The target was small ribosomal subunit protein bS20 from Acidobacteriota.

Target sequence: MANHKSAAKKAAHDVEARLRNRANRSTMKSAIKRFLVAVATGNKAEATTLLPKTLGVVDKACRKGVLHKNAANRYKSRLTLKVNGLA

Starting minibinder sequence: SEREEFDAYLFNLLDFVLDVNARMNELKLYSEEAIRLLVEFLTAVGEGKVTDALQDELERVLREQGLLTPEAARSFEGVKEYLARERARQ

A model of the two together, with the target as the first chain:
């Protein structure tokens, strides 16, 4: 199988990947900002509502090799406990 | 990769905020100034408008009030490093 495409096809793929990554980062920034503001202001109800998406960030980091599976599990537990500890 | 850098940054940002909040709870110290700067910082990060001055002021106030643990400081350094790289890309 041919492993690499023409220079034009590779360029188009690279543009698509950059746009997708930018959109993904923007979406995650917005969601994570809301969660972090809720934590900073002590809004436990809002933080709890937003927690599942935040746990997804940890899972994504694990899939990308930033965290080992056991470390990811520890961090998810830590995040949950910290949210539960909000007043 | 850029994706891996972004994931690490988000993790550091989460740790930083959670550790500062946990420290506030531990000390029962809910500084209006620290909270205001933290919210301002998070807003600026979300808008892509964070400045070195804001980062320095937040760090200074957190340290003065005993709200910046060694763990939170390390996480904050990781956040600052990522943000500096993002600015260099623009």
């Amino acid at each position: 199988m041919a492993n690499h495409k023409s220079a034009a096809k590779k360029a188009a793929h690279d543009v698509e990947a950059r746009l997708r990554n930018r959109a993904n980062r923007s979406t995650m920034k917005s969601a994570i900002k809301r969660f972090l503001v809720a934590v900073a202001t002590g809004n436990k109800a809002e933080a709890t509502t937003l927690l599942p998406k935040t746990l997804g960030v940890v899972d994504k980091a694990c899939r990308k090799g930033v965290l080992h599976k056991n470390a990811a599990n520890r961090y998810k537990s830590r995040l949950t406990l910290k949210v539960n500890g909000l007043a | 990769s850029e994706r891996e850098e972004f994931d690490a940054y988000l993790f550091n940002l989460l740790d930083f905020v959670l550790d500062v909040n946990a420290r506030m709870n531990e000390l029962k110290l809910y500084s209006e100034e620290a909270i205001r700067l933290l919210v301002e910082f998070l807003t600026a990060v979300g808008e892509g408008k964070v400045t070195d001055a804001l980062q320095d002021e937040l760090e200074r106030v957190l340290r003065e009030q005993g709200l910046l643990t060694p763990e939170a400081a390390r996480s904050f350094e990781g956040v600052k490093e990522y943000l500096a790289r993002e600015r260099a890309r623009q």

All structures and effects described here were predicted by a model, and none was verified by experiment.

The first variant, p.Leu18Phe, was expected to enhance affinity. Leu18, on the binder's first helix, had rested against target Val39, Leu79 and Lys82. Phenylalanine kept Val39 and Lys82, gave up Leu79, and reached target Phe35 and Leu86. Binder Phe11 also gained a contact with target Arg78, and binder Val17 with target Ala40. The broad ring probably filled this largely hydrophobic patch better than leucine had. This variant became the parent sequence.

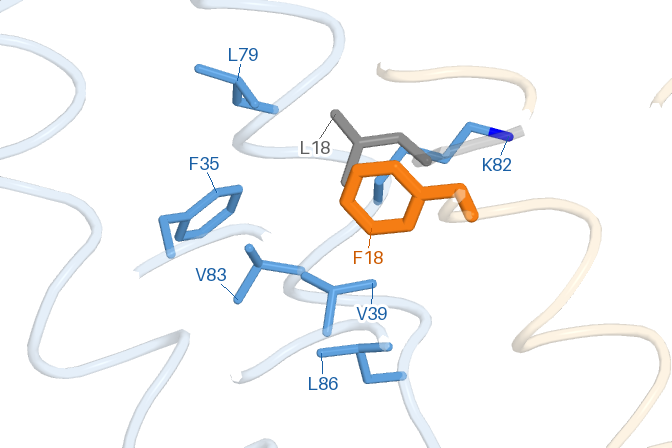
The p.Leu18Phe site, with the old side chain in gray, the new one in orange, and target residues including Phe35, Val39, Lys82 and Leu86 in blue. Here and below, any dashes link polar atoms that lie close in one sampled model; the text follows the consensus of the predictions, so the two can differ.

With p.Arg3Glu + p.Val45Ala, computed binding stayed about level. Binder Arg3, early in the first helix, had lain against target Val66 and His68 and hydrogen-bonded to the histidine. Glutamate kept only a hydrogen bond to His68. On the binder's second helix, residue 45 merely grazed target Lys29, whether valine or alanine. A charge reversal and a smaller side chain were thus tolerated together, but the parent sequence was retained.

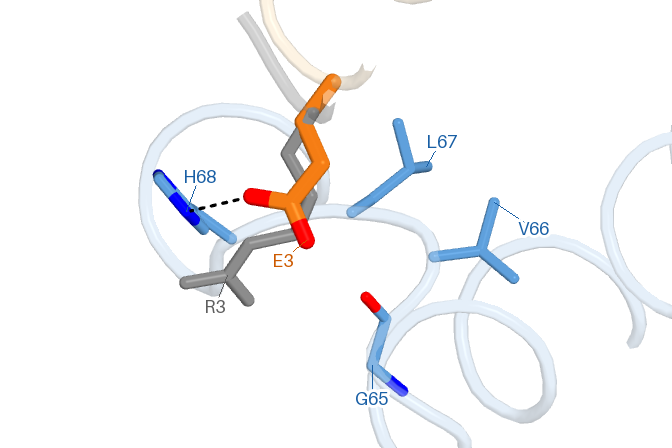
The p.Arg3Glu substitution beside target Gly65, Val66, Leu67 and His68.

The calculation strongly disfavored p.Phe18Asp + p.Leu42Met. In the parent sequence, Phe18 occupied its hydrophobic patch, while Leu42, on the second helix, met target Leu36 and Val37. The variant could not be placed reliably, so there were no new contacts to inspect. Putting a short, charged side chain among nonpolar groups was a plausible cause, although its effect could not be separated from that of the methionine.

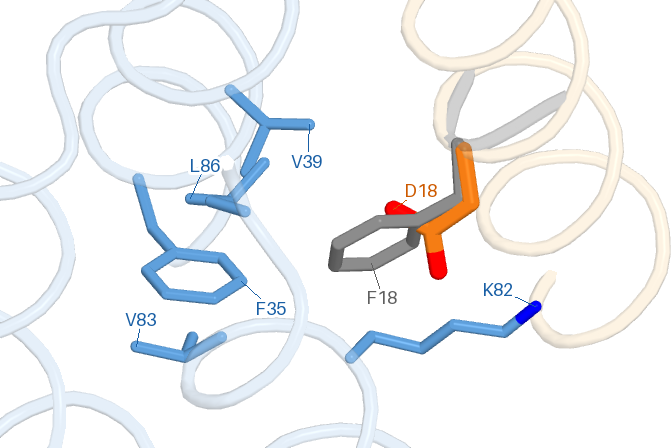
The p.Phe18Asp substitution laid onto the parent pose, near target Phe35, Val39, Lys82 and Leu86.

Next, p.Ile35Leu was predicted to destabilize the complex. Ile35, on the binder's second helix, had pressed against target Thr41, whereas leucine only brushed Ala40 and Thr41. Binder Phe18 also lost its contact with target Phe35. Since these side chains are isomers, the result suggested that shape mattered, with isoleucine's branch near the backbone better placed to meet the target.

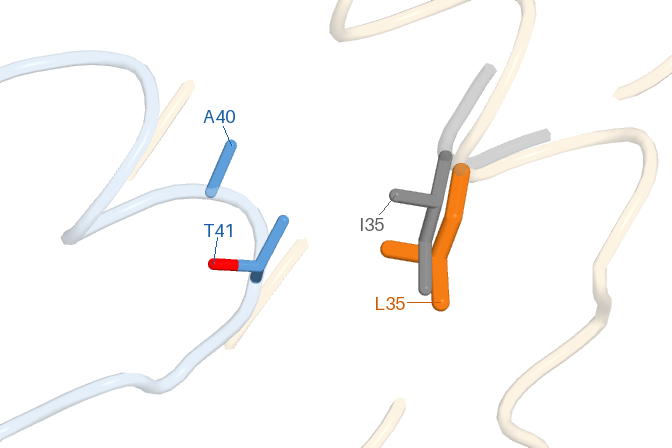
The p.Ile35Leu substitution next to target Ala40 and Thr41.

For p.Phe18Met, computed binding went down. Methionine still touched target Phe35, Val39 and Lys82, but met Leu79 in place of Leu86. The binder also shifted, losing the salt bridge from its Glu2 to target Arg25 and the packing of its Arg3 against target Val66 and His68. Hydrophobicity alone seemed insufficient here, as a flexible chain may have seated the helix less well than a rigid ring.

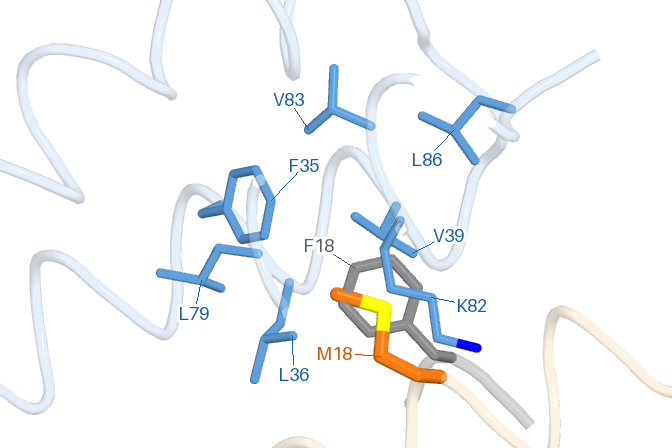
The p.Phe18Met substitution among target Phe35, Val39, Leu79, Lys82 and Leu86.

The variant p.Leu10Tyr was expected to reduce affinity. Leu10, in the binder's first helix, had sat against target Met28 and Tyr75. Tyrosine left both and met target Ile32 instead. The likely reading was that the larger aromatic side chain did not fit the space leucine had occupied, and that its new contact was a poor exchange.

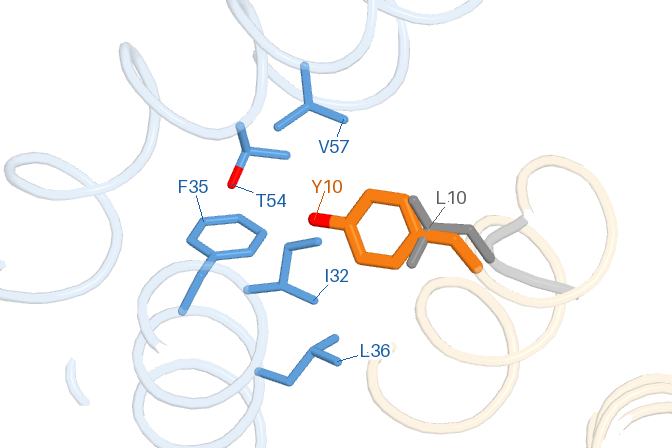
The p.Leu10Tyr site, with the old binder laid onto the new pose, near target Ile32, Phe35, Leu36, Thr54 and Val57.

The calculation was essentially indifferent to p.Phe6Met. From the first helix, binder Phe6 had contacted target Arg25, Met28, Lys29, Val66 and Leu67, and methionine preserved all but Val66. Meanwhile, binder Leu10 picked up target Ile32, and binder Phe18 picked up target Leu36. A long nonpolar chain could apparently stand in for the ring here. With no clear gain, the parent sequence kept Phe6.

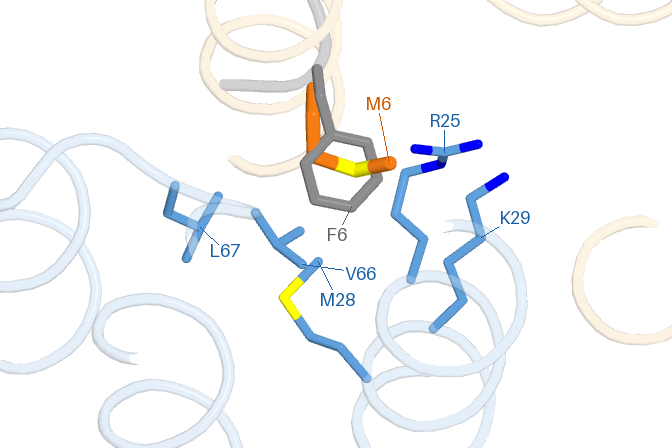
The p.Phe6Met substitution with target Arg25, Met28, Lys29, Val66 and Leu67.

A binder carrying p.Val17Ala was less likely to bind, by the model. Its first-helix Val17 had nestled against target Leu36, Val39 and Ala40, which alanine could scarcely reach. Binder Leu38 lost its contact with target Ala40 as well. Removing valine's methyl groups probably left this hydrophobic part of the interface underfilled.

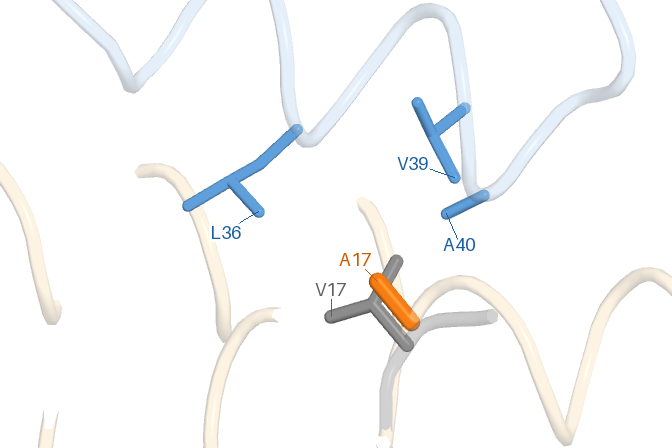
The p.Val17Ala substitution facing target Leu36, Val39 and Ala40.

The substitution p.Arg3Asn left predicted affinity about where it was. Asparagine gave up the contacts with target Val66 and His68 and hydrogen-bonded to target Arg25. As in the variant containing Glu3, binder Phe6 lost target Leu67 and binder Asp7 lost target Ala71. Position 3 appeared to accept different polar side chains, perhaps because each found a hydrogen-bond partner. Arg3 stayed in the parent sequence.

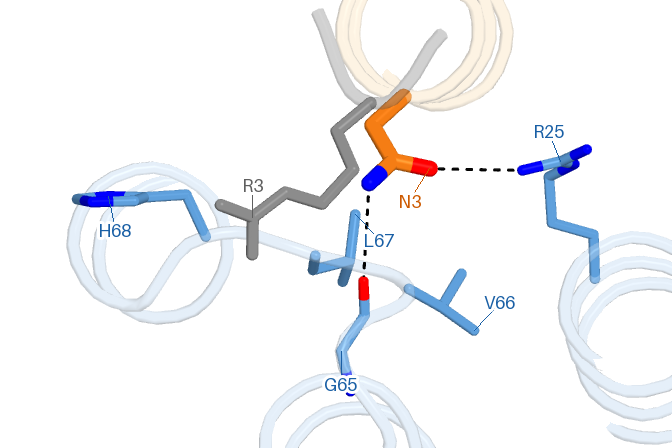
The p.Arg3Asn substitution near target Arg25, Val66 and His68.

With p.Leu42Glu, the complex was predicted to be greatly destabilized. Binder Leu42 had covered target Leu36 and Val37, and with glutamate the model found no dependable arrangement of the two proteins. Those target side chains offered a carboxylate neither an opposite charge nor a hydrogen bond, so the cost of taking it out of water was the probable explanation.

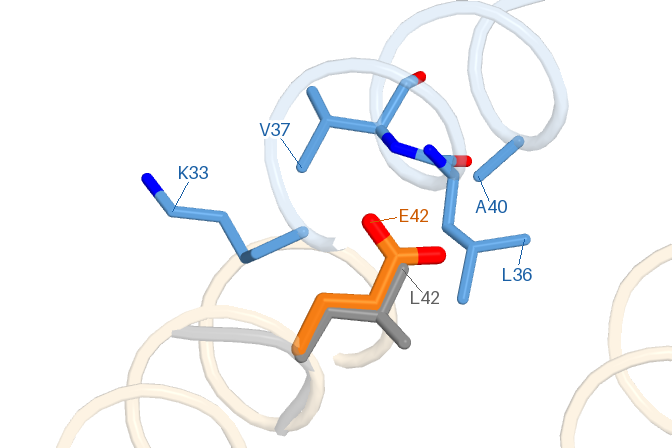
The p.Leu42Glu substitution laid onto the parent pose, beside target Lys33, Leu36, Val37 and Ala40.

For p.Phe6Ile + p.Val17Phe, computed binding fell sharply. Both substitutions lay on the binder's first helix, where Phe6 had met the target surface around Met28 and Val17 the surface around Leu36. No trustworthy pose emerged. Branched isoleucine may have lacked the reach of phenylalanine or methionine at position 6, or a ring may have crowded position 17. Neither substitution was tried alone, so the blame could not be assigned.

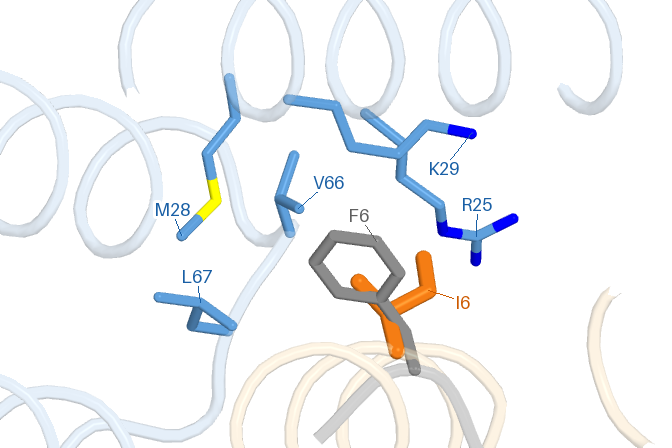
The p.Phe6Ile substitution laid onto the parent pose, with target Arg25, Met28, Lys29, Val66 and Leu67.

The variant p.Phe11Val was disfavored by the calculation. Phe11, midway along the binder's first helix, had spread across target Arg74, Tyr75 and Arg78. Valine held only Tyr75, and binder Val17 lost touch with target Ala40. An aromatic face can lie against both tyrosine and arginine side chains, and valine was presumably too short to span them.

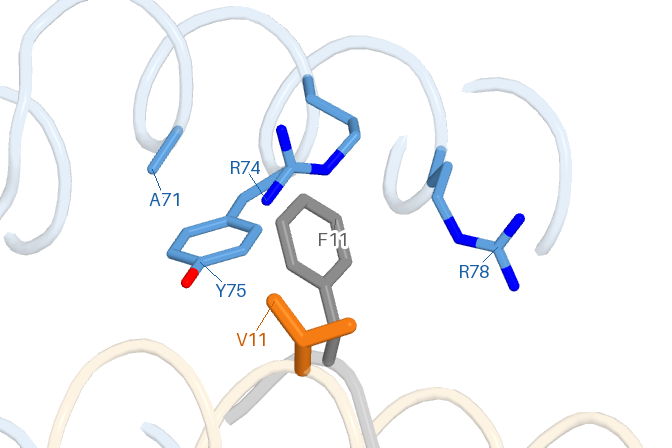
The p.Phe11Val substitution opposite target Ala71, Arg74, Tyr75 and Arg78.

The variant p.Tyr30Arg was expected to enhance affinity substantially. Tyr30, in a binder loop, had made no consistent contact with the target, and arginine only skimmed target Ala40, Thr41 and Gly42. Such light contacts did not explain so large a change. A positive charge might have suited the exposed backbone carbonyls at the end of that target helix, but this was conjecture. Arg30 joined Phe18 in the parent sequence.

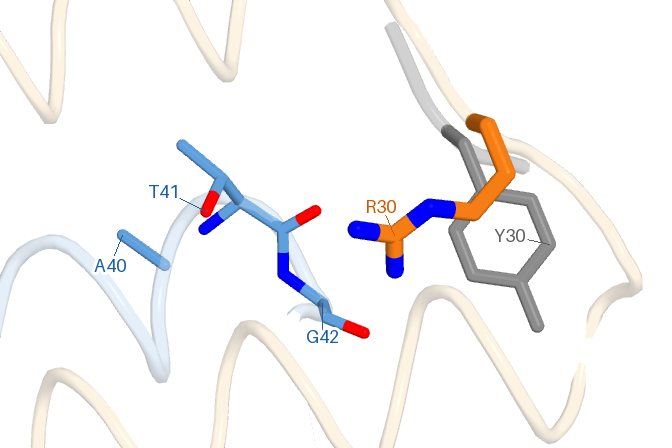
The p.Tyr30Arg substitution near target Ala40, Thr41 and Gly42.

On this background, p.Phe18Leu made the design much less likely to bind, by the model. The restored leucine kept target Lys82 but lost Phe35, Val39 and Leu86. Target Lys82 in turn lost its packing with binder Leu14 and its salt bridge with binder Asp15, while binder Leu10 parted from target Leu67. The ring seemed to support contacts along the helix, and Arg30 did not make it dispensable.

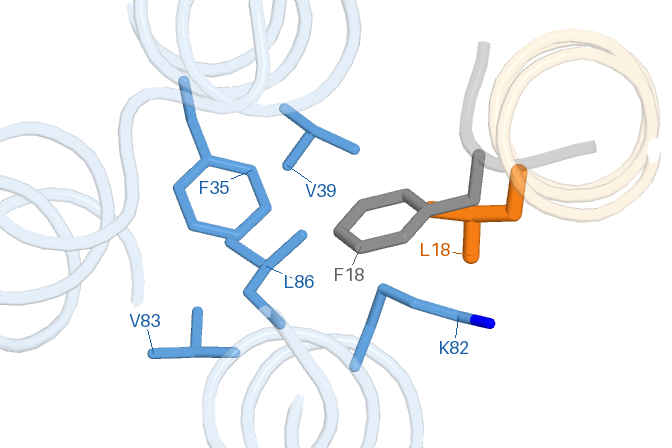
The p.Phe18Leu substitution among target Phe35, Val39, Lys82, Val83 and Leu86.

The substitution p.Leu10Phe was predicted to destabilize the complex severely. Binder Leu10 had contacted target Met28, Leu67 and Tyr75, but phenylalanine met Ile32 and Val57 in a shifted pose. New contacts appeared, including a salt bridge from binder Asp7 to target Lys64. However, binder Arg3 no longer lay against target Val66 and His68, and binder Phe6 also lost Val66. Since tyrosine had been disfavored too, ring bulk was a likelier problem than tyrosine's hydroxyl.

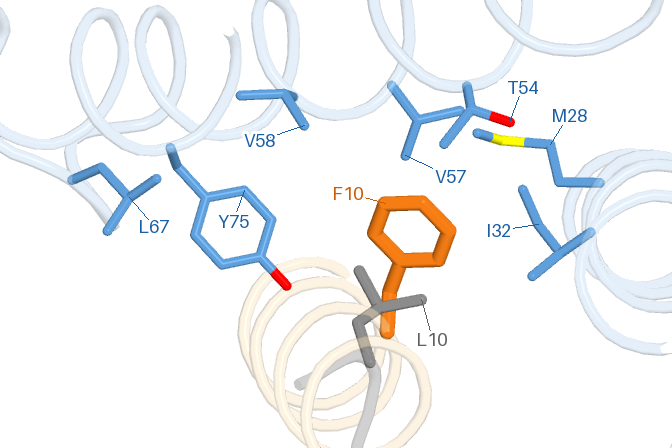
The p.Leu10Phe substitution with target Met28, Ile32, Val57, Leu67 and Tyr75.

With p.Asp7Glu + p.Gly46Ala, computed binding went up. On the binder's first helix, Asp7 had touched only target Ala71. The longer glutamate also reached target Leu67 and His68, hydrogen-bonding to both the backbone and the side chain of the histidine. On the second helix, Gly46 had made a backbone hydrogen bond to target Ser30, whereas alanine leaned on target Lys33. Binder Thr43 gained Lys33 too, although binder Phe6 and Leu10 lost target Leu67. Glutamate's reach, alanine's packing and helix preference, or both could have been responsible. The pair was carried forward.

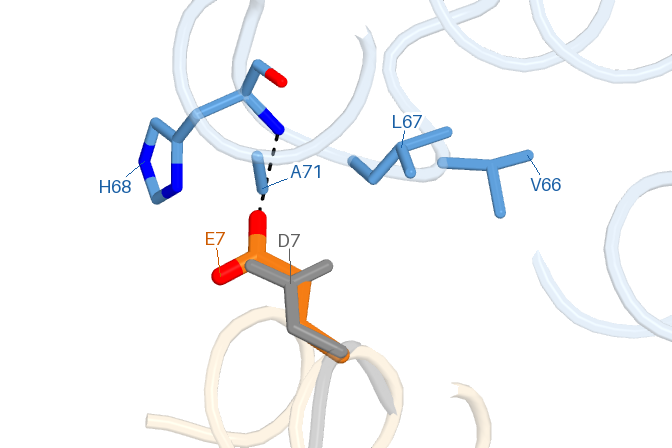
The p.Asp7Glu substitution beside target Val66, Leu67, His68 and Ala71.

The best design overall carried p.Asp7Glu + p.Leu18Phe + p.Tyr30Arg + p.Gly46Ala. The calculation favored it far above the starting sequence and modelled its interface with confidence.

Final minibinder sequence: SEREEFEAYLFNLLDFVFDVNARMNELKLRSEEAIRLLVEFLTAVAEGKVTDALQDELERVLREQGLLTPEAARSFEGVKEYLARERARQ

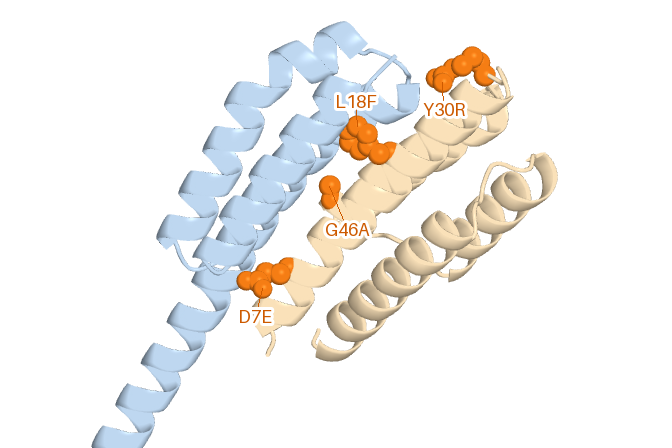
The whole final complex, with the target in pale blue, the binder in pale orange, and the side chains that differ from the start as orange spheres.

Against this target, the predictions favored a first helix with nonpolar side chains sized to each site. Binder position 18 did best with phenylalanine, against target Phe35, Val39, Lys82 and Leu86, and position 11 preferred phenylalanine to valine, against target Arg74, Tyr75 and Arg78. Position 10 preferred leucine to an aromatic ring, position 17 preferred valine to alanine, and position 6 accepted phenylalanine or methionine. On the second helix, the model favored Ile35 against target Thr41 and Leu42 against target Leu36 and Val37.

Around that core, the predictions favored arginine at binder position 30, for uncertain reasons, and Glu7 together with Ala46, while position 3 tolerated several polar residues. The final model also had salt bridges from binder Glu2 to target Arg25, binder Asp15 to target Arg78 and Lys82, and binder Glu86 to target Lys29, though none of those binder residues was varied. The changes to avoid, by the model, were acidic side chains on the hydrophobic face, most clearly at position 42, rings at position 10, smaller residues at positions 11, 17 and 18, and the combination of Ile6 with Phe17.